The target is the RelE-like HigB toxin of a type II HigAB toxin-antitoxin system from Gammaproteobacteria.

Target sequence: MKVVATHRLAEAKEKFPASKTALDGWFRIMNFTDFPSELALRQSFAEMRNSGNEYWFLVPGTTLLLKAMINFKAQVAMVKDIRPGVL

Starting nanobody (VHH), numbered sequentially along the chain: QVQLVESGGGLVQAGGSLRLSCAASGRTSSSTDYAWFRQAPGKEREFVAAVFSDGGTYYADSVKGRFTISRDNAKNTVFLQMNSLKPEDTAVYYCAAKPSSGDSYSSNSKKYWGQGTQVTVSS

Computed backbone of the complex, before any changes:
């Protein structure tokens, strides 16, 4: 799906340089994969939750939560926030 | 502009192993990202594993620890080593390629698909 507002990923890589590879990994999987549903998304991301169209991912191998708005019909994920946290 | 040909599928007993290969040709480079997907009858196509141009890998939870993706850039070939196979792994397996546009967050590169190879795991 198309990942938008990627300036937040770039900023997060600068702020959390140890997480650069993991943040790039999250982007590449989201960009590569046409996830048709929440169920399909959960098959690839074990540590996630959602409320409506808002999704939280614990970025694999990090302490970072990534918040995104996901529209499955449009195949768009908008990055909203990236900060340390727990699900 | 990218052609992908999968091979190595077949019939195998549960607990067995298979090694899938994906030969890439055309406009490919070391900056190309590769992935394996699968589709079982009546289900949507699902992500299996990816290997990125920087050598990073990512696995779906359902295959983690059992499957290993790798690439040989000199031969433009991607592999999927599948161990401890289960009947639920039965699917058509597709290789996919996404050439880099040279931008770290570009989403504009076209995704290319192979024809698929059938994997059948019997109990």
């Amino acid at each position: 799906m198309k990942v938008v507002a990627t300036h937040r990923l770039a900023e997060a890589k600068e702020k959390f340089p140890a997480s650069k590879t993991a943040l790039d990994g999250w982007f590449r999987i989201m960009n590569f994969t046409d996830f048709p549903s929440e169920l399909a998304l959960r098959q690839s991301f074990a540590e996630m939750r959602n409320s409506g169209n808002e999704y939280w991912f614990l970025v694999p191998g990090t302490t970072l939560l990534l918040k995104a708005m996901i529209n499955f019909k449009a195949q768009v994920a908008m990055v909203k926030d990236i900060r340390p946290g727990v699900l | 502009q990218v052609q992908l040909v999968e091979s190595g599928g077949g019939l195998v007993q549960a607990g067995g192993s298979l090694r899938l290969s994906c030969a890439a040709s055309g406009r490919t480079s070391s900056s190309t990202d590769y992935a394996w997907f699968r589709q079982a009858p009546g289900k949507e196509r699902e992500f299996v594993a990816a290997v990125f141009s920087d050598g990073g890998t990512y696995y779906a939870d359902s295959v983690k620890g059992r499957f290993t993706i790798s690439r040989d850039n000199a031969k433009n070939t991607v592999f999927l080593q599948m161990n401890s196979l289960k009947p639920e792994d039965t699917a058509v397996y597709y290789c996919a390629a996404k050439p880099s546009s040279g931008d770290s967050y570009s989403s504009n590169s076209k995704k290319y698909w192979g024809q698929g190879t059938q994997v059948t795991v019997s109990s």

Every structure and every effect on binding described here is a computational prediction, not a measurement.

Round 1 is K98→I, in the binder's CDR3. The predicted consequence is much weaker binding than the starting design, which stays as the baseline. K98 lies against target N31 and F32, and with isoleucine there the complex can no longer be modelled reliably. Lysine offers a long, flexible stalk with a charged tip, so a short, branched hydrophobe may lack both the reach and the polarity this spot needs.

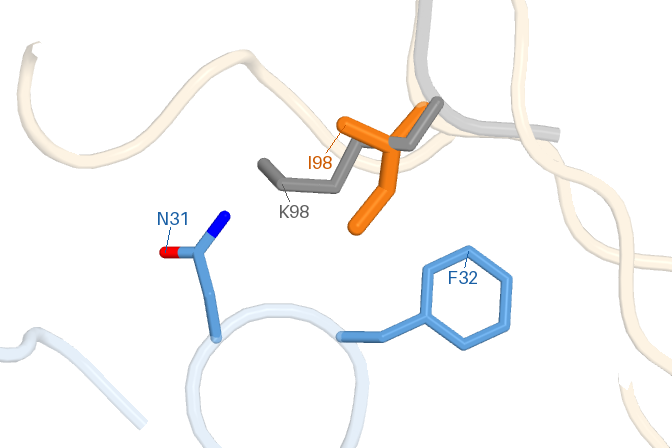
K98→I beside target N31 and F32, with the old side chain in gray, the new one in orange and target residues in blue. Throughout, dashed lines are the polar contacts of just the one model drawn; some don't hold up in repeat predictions, and the text doesn't count them.

Round 2 tries S104→L, also in CDR3. In terms of binding, this presumably leaves the design on par with the baseline, and it is not kept. The serine only grazes target F27, whereas leucine rests against D24, F27 and R28 on one face of a helix. That looks like a reasonable home for a hydrophobic side chain, but the added contact brings no clear benefit here.

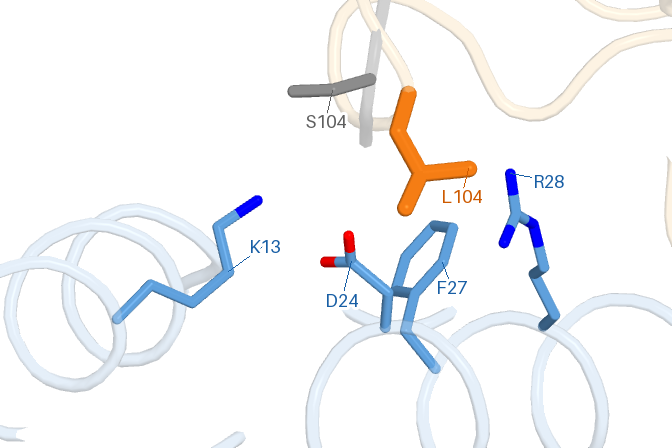
S104→L with target K13, D24, F27 and R28.

Round 3 moves to CDR2 with Y58→F. One would expect this variant to bind about as tightly as the baseline, so Y58 stays. The tyrosine contacts target I29, S44 and P60 and hydrogen-bonds to the S44 backbone. Phenylalanine gives up that bond, keeps I29 and P60, and picks up target F45. The ring seems to matter more than the hydroxyl.

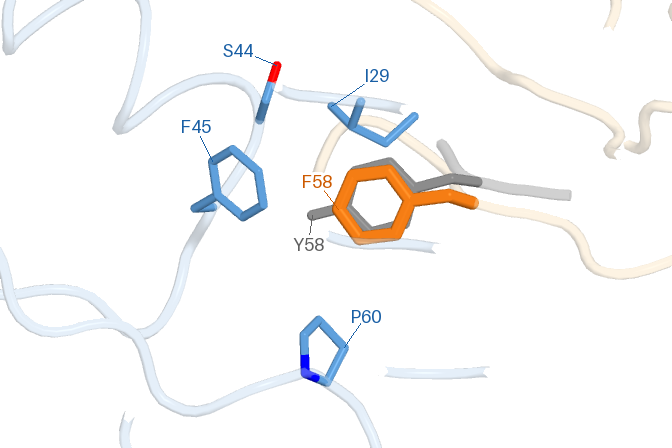
Y58→F with target I29, S44, F45 and P60.

Round 4 is K98→L. In the modelled complex, this variant binds far less favorably than the baseline and is dropped. The lysine's packing against target N31 and F32 gives way to no dependable arrangement at all. Leucine branches further from the backbone than isoleucine, so awkward branching alone is unlikely to explain round 1.

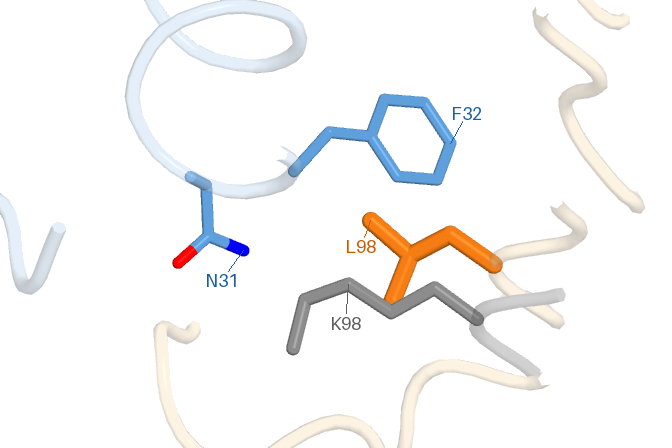
K98→L with target N31 and F32.

Round 5 applies D103→G in CDR3, and binding is presumably maintained. The aspartate has no lasting contact with the target, and glycine just brushes target K13, while binder S107 gains a contact with target K2. Losing the side chain and its charge matters little, as you might expect at the edge of an interface. The baseline keeps D103.

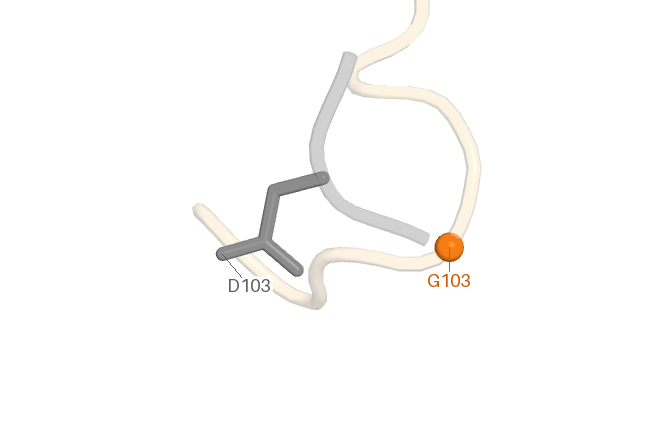
D103→G, with the old binder laid onto the new pose and no target residue near enough to draw.

Round 6 is K111→Y, near the end of CDR3. The predicted consequence is sharply weakened binding, so it is discarded. K111 lies on target F32, hydrogen-bonds to its backbone and forms a salt bridge with target D34. The tyrosine variant gives no trustworthy pose to inspect, but a large, rigid ring may simply not fit so close to F32.

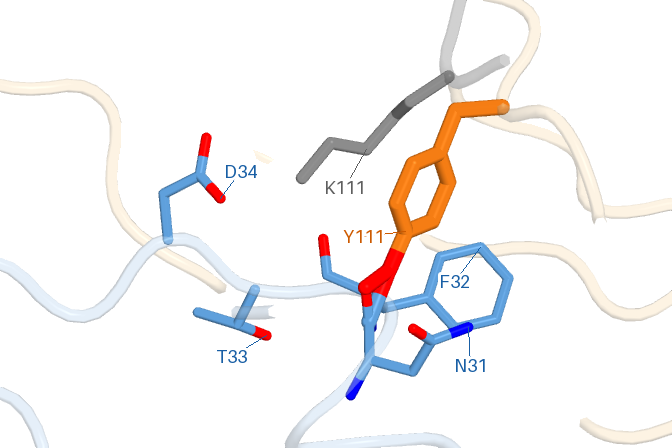
K111→Y with target N31, F32, T33 and D34.

Round 7 tries S104→T, which presumably puts the binder level with the baseline for binding and is not carried forward. Where serine skims target F27, threonine skims D24, F27 and R28. One extra methyl group is apparently tolerated, though too small to sit firmly on the helix.

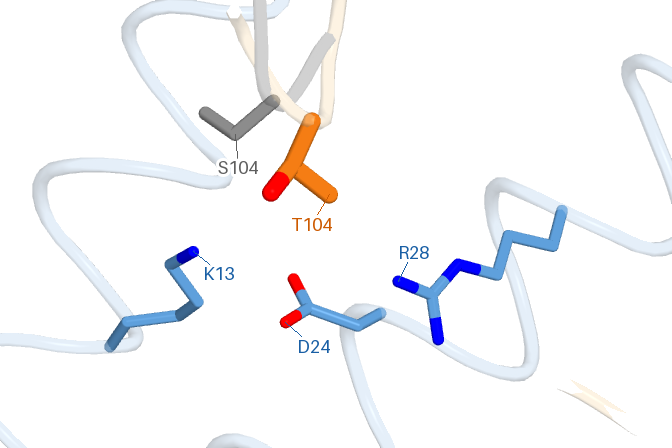
S104→T with target K13, D24 and R28.

Round 8 is K98→D. One would expect this variant to bind far more weakly than the baseline, and K98 stays. Once more, nothing well defined replaces the contacts with target N31 and F32. Aspartate is short and reverses the charge. With two hydrophobes and an acid all faring badly, the likely requirement is lysine's length, its positive amine, or both.

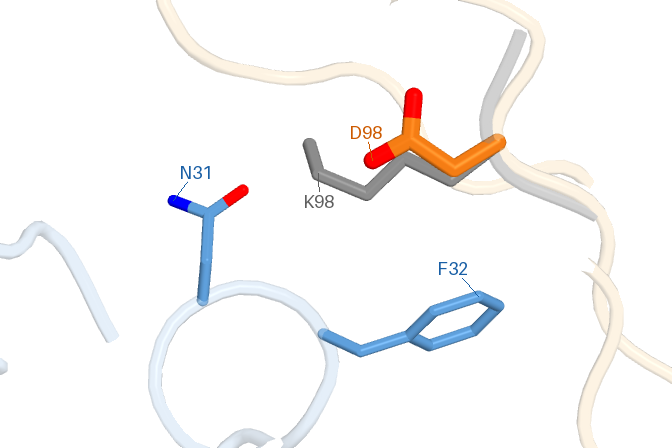
K98→D laid onto the earlier design's pose, with target N31 and F32.

Round 9 makes the CDR1 substitution D33→E. In simulations of the complex, it is predicted to bind less favorably than the baseline and is set aside. Binder D33 forms a salt bridge with target R28. Glutamate keeps the bridge and adds packing against R28 and F32, so the contacts don't explain the loss. One possibility is that the longer chain has to bend awkwardly to reach a partner that aspartate already meets.

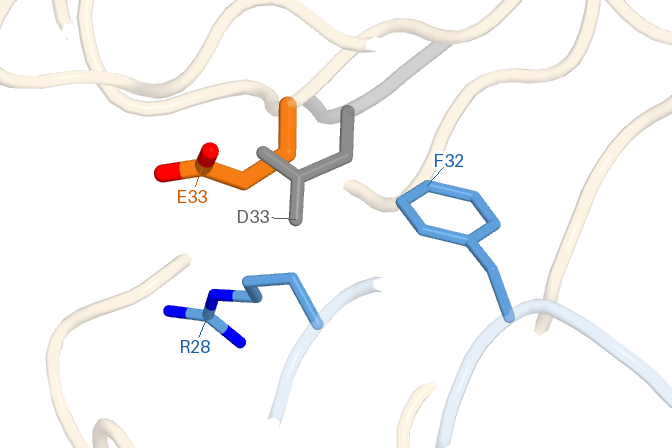
D33→E with target R28 and F32.

Round 10 applies A96→Y at the base of CDR3, and binding is presumably much reduced, so the alanine remains. Its methyl group sits directly against target F32, and the tyrosine variant finds no convincing way to dock. The natural inference is that a small residue leaves room for the target's ring, and tyrosine takes that room away.

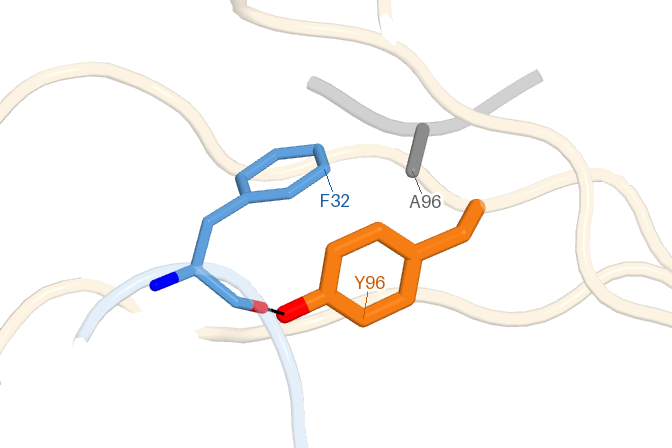
A96→Y with target F32.

Round 11 is Y58→I. The computed consequence is weakened binding, and the baseline is unchanged. Isoleucine still touches target I29 and adds G25, but it loses S44, P60 and the backbone hydrogen bond. Phenylalanine does without that bond at no evident cost, which suggests that the trouble here is trading a flat ring for a branched aliphatic group.

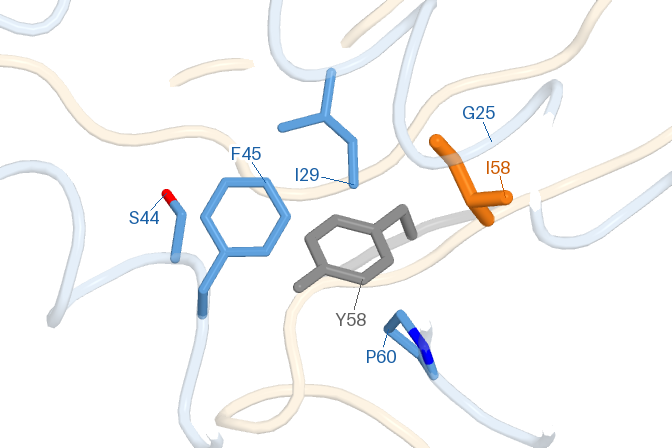
Y58→I with target G25, I29, S44, F45 and P60.

Round 12 tries K111→T. In terms of binding the target, this presumably makes the design superior to the baseline, and it becomes the new baseline. Threonine keeps both the packing on target F32 and the hydrogen bond to its backbone, while the salt bridge to target D34 disappears. That bridge is evidently dispensable, as exposed ones often are. No new contact accounts for the gain, but a compact side chain may hold F32 while giving up less freedom of motion than lysine and taking less space than tyrosine.

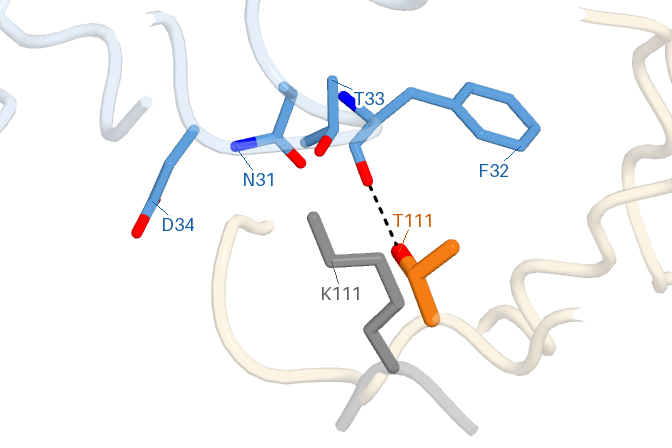
K111→T with target N31, F32, T33 and D34.

Round 13 repeats S104→L, now alongside T111. One would expect this variant to bind more tightly than the baseline, and it is carried forward. In this background the serine has no consistent contact, and leucine again settles against target D24, F27 and R28, plausibly covering the F27 ring and the nonpolar parts of its charged neighbors. Those are the same partners as in round 2, so they don't explain why the outcome differs. A neutral substitution can be worth retesting once the design around it has changed.

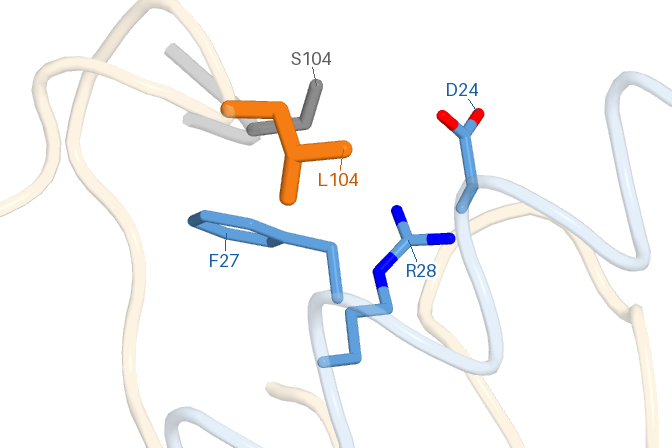
S104→L with target D24, F27 and R28.

Round 14 is Y58→H. In the modelled complex it binds more favorably than the baseline, so H58 joins L104 and T111. By this stage the tyrosine contacts target I29 and P60 but no longer hydrogen-bonds to the S44 backbone. Histidine keeps the same packing and restores that bond. Its smaller ring may let it do both comfortably, although round 3 warns against giving the hydrogen bond all the credit.

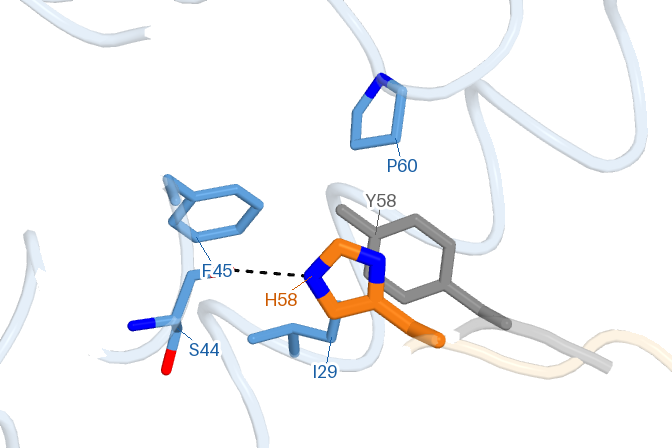
Y58→H with target I29, S44, F45 and P60.

Round 15 applies G56→H in CDR2. Binding presumably falls steeply, and the glycine is retained. G56 makes no stable contact, while histidine reaches target T21, so the loss isn't apparent from the contacts. Glycine can adopt backbone angles that other residues find costly, and replacing it may strain the loop that presents binder F52 and H58.

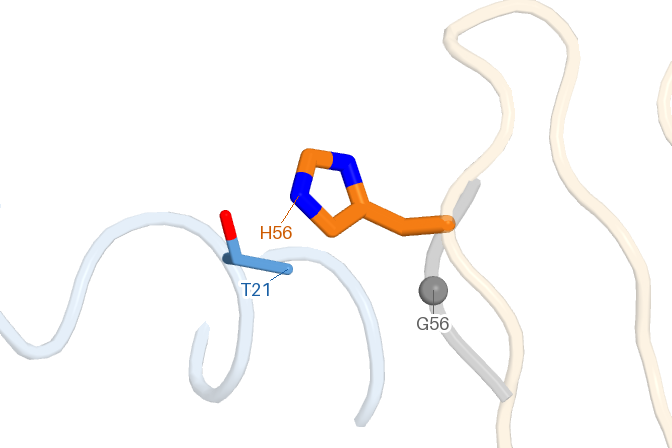
G56→H with target T21.

Round 16 returns to D33→E on the current baseline. The predicted consequence is greatly weakened binding, and D33 stays. Both acids lie against target R28 and form the salt bridge, so again the contacts offer no explanation. Still, glutamate now loses in two backgrounds, which suggests that the exact placement of the carboxylate matters.

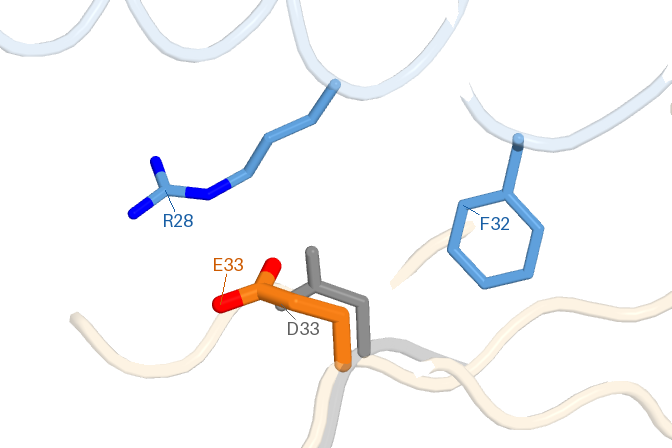
D33→E with target R28 and F32.

Round 17 tries H58→I, which presumably makes the design a poorer binder than the baseline and is not kept. Isoleucine holds on to target I29 and P60 and adds G25, but cannot hydrogen-bond to the S44 backbone. Elsewhere, binder F52 loses its contact with target I29. In the framework, binder K43 meets target Q43, and binder E44 gains packing on target A40 and a backbone hydrogen bond to Q43. The binder seems to shift without profiting from it, and as in round 11 a ring appears to suit position 58 better.

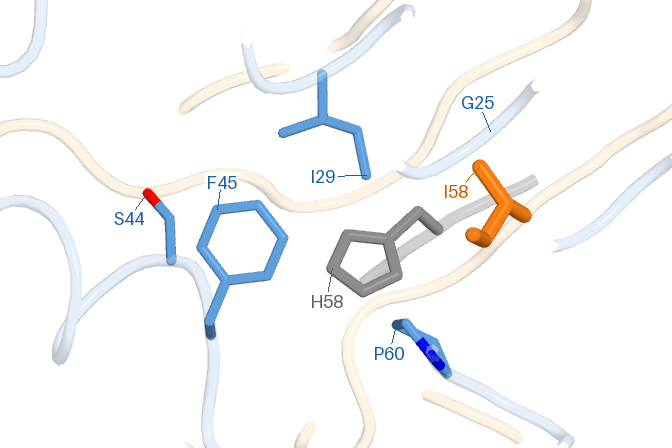
H58→I with target G25, I29, S44, F45 and P60.

Round 18 is S100→Y in CDR3. One would expect this variant to bind more tightly than the baseline, and it takes over that role. The serine has no persistent contact, while tyrosine is long enough to hydrogen-bond to target N31. Other hydrogen bonds appear too, from binder S53 to target R28 and from binder K98 to the N31 backbone. The benefit may therefore come partly from the direct bond and partly from better seating of the surrounding loops.

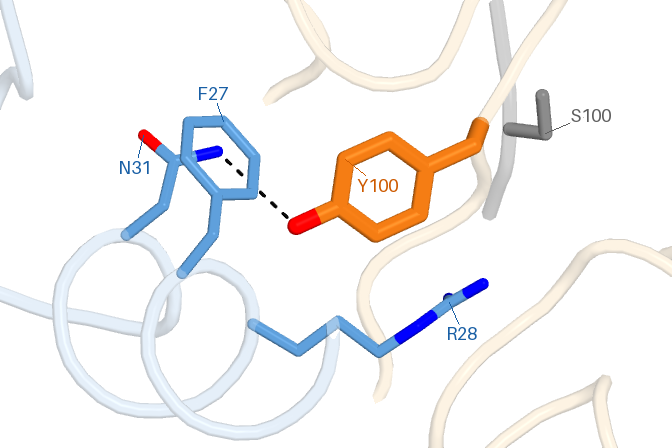
S100→Y with target F27, R28 and N31.

Round 19 is A35→D in CDR1. In simulations, this variant is predicted to bind far less favorably than the baseline and is rejected. Like A96, binder A35 rests against target F32, and with aspartate no reliable complex emerges. A carboxylate there would probably have to shed its water beside a nonpolar ring, in a space that may only fit a methyl group.

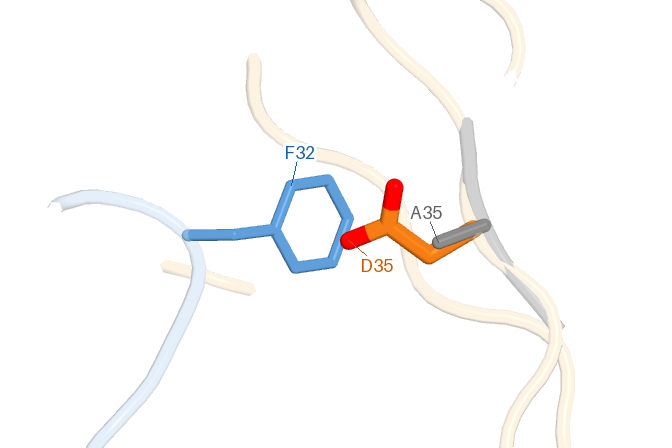
A35→D laid onto the earlier design's pose, with target F32.

The best design overall is the one from round 18, carrying Y58→H, S100→Y, S104→L and K111→T. It is predicted to bind far better than the starting nanobody, and its interface is modelled with confidence.

Final sequence: QVQLVESGGGLVQAGGSLRLSCAASGRTSSSTDYAWFRQAPGKEREFVAAVFSDGGTHYADSVKGRFTISRDNAKNTVFLQMNSLKPEDTAVYYCAAKPYSGDLYSSNSKTYWGQGTQVTVSS

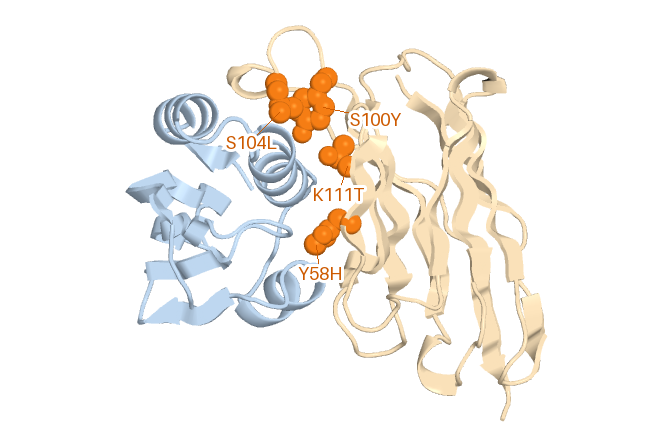
The whole final complex, with the target in pale blue, the binder in pale orange and the side chains that differ from the start as orange spheres.

What the predictions favor most is a close fit around target F32. The binder surrounds it with D33, A35, F37, A96, K98 and T111, and the results point to small nonpolar residues at 35 and 96, lysine at 98, and a compact hydrogen-bonding residue at 111. The polar target residues nearby appear to want well-placed partners: the short acid D33, helped by S53, for R28, and the long reach of Y100 and K98 for N31.

Further out, the models favor leucine at binder position 104 against target D24, F27 and R28, and a ring at 58, with histidine the best of those tried, against target I29, P60 and the S44 backbone. Binder Y105 lies on target T6, L9, A10 and F27 and hydrogen-bonds to K13 and D24, while binder F47 and F52 cover target I29, though no round tests those positions. The changes the predictions argue against are a bulky ring at 96 or 111, an acid at 35, a shorter hydrophobe or acid at 98, a longer acid at 33, isoleucine at 58, and histidine in place of the glycine at 56.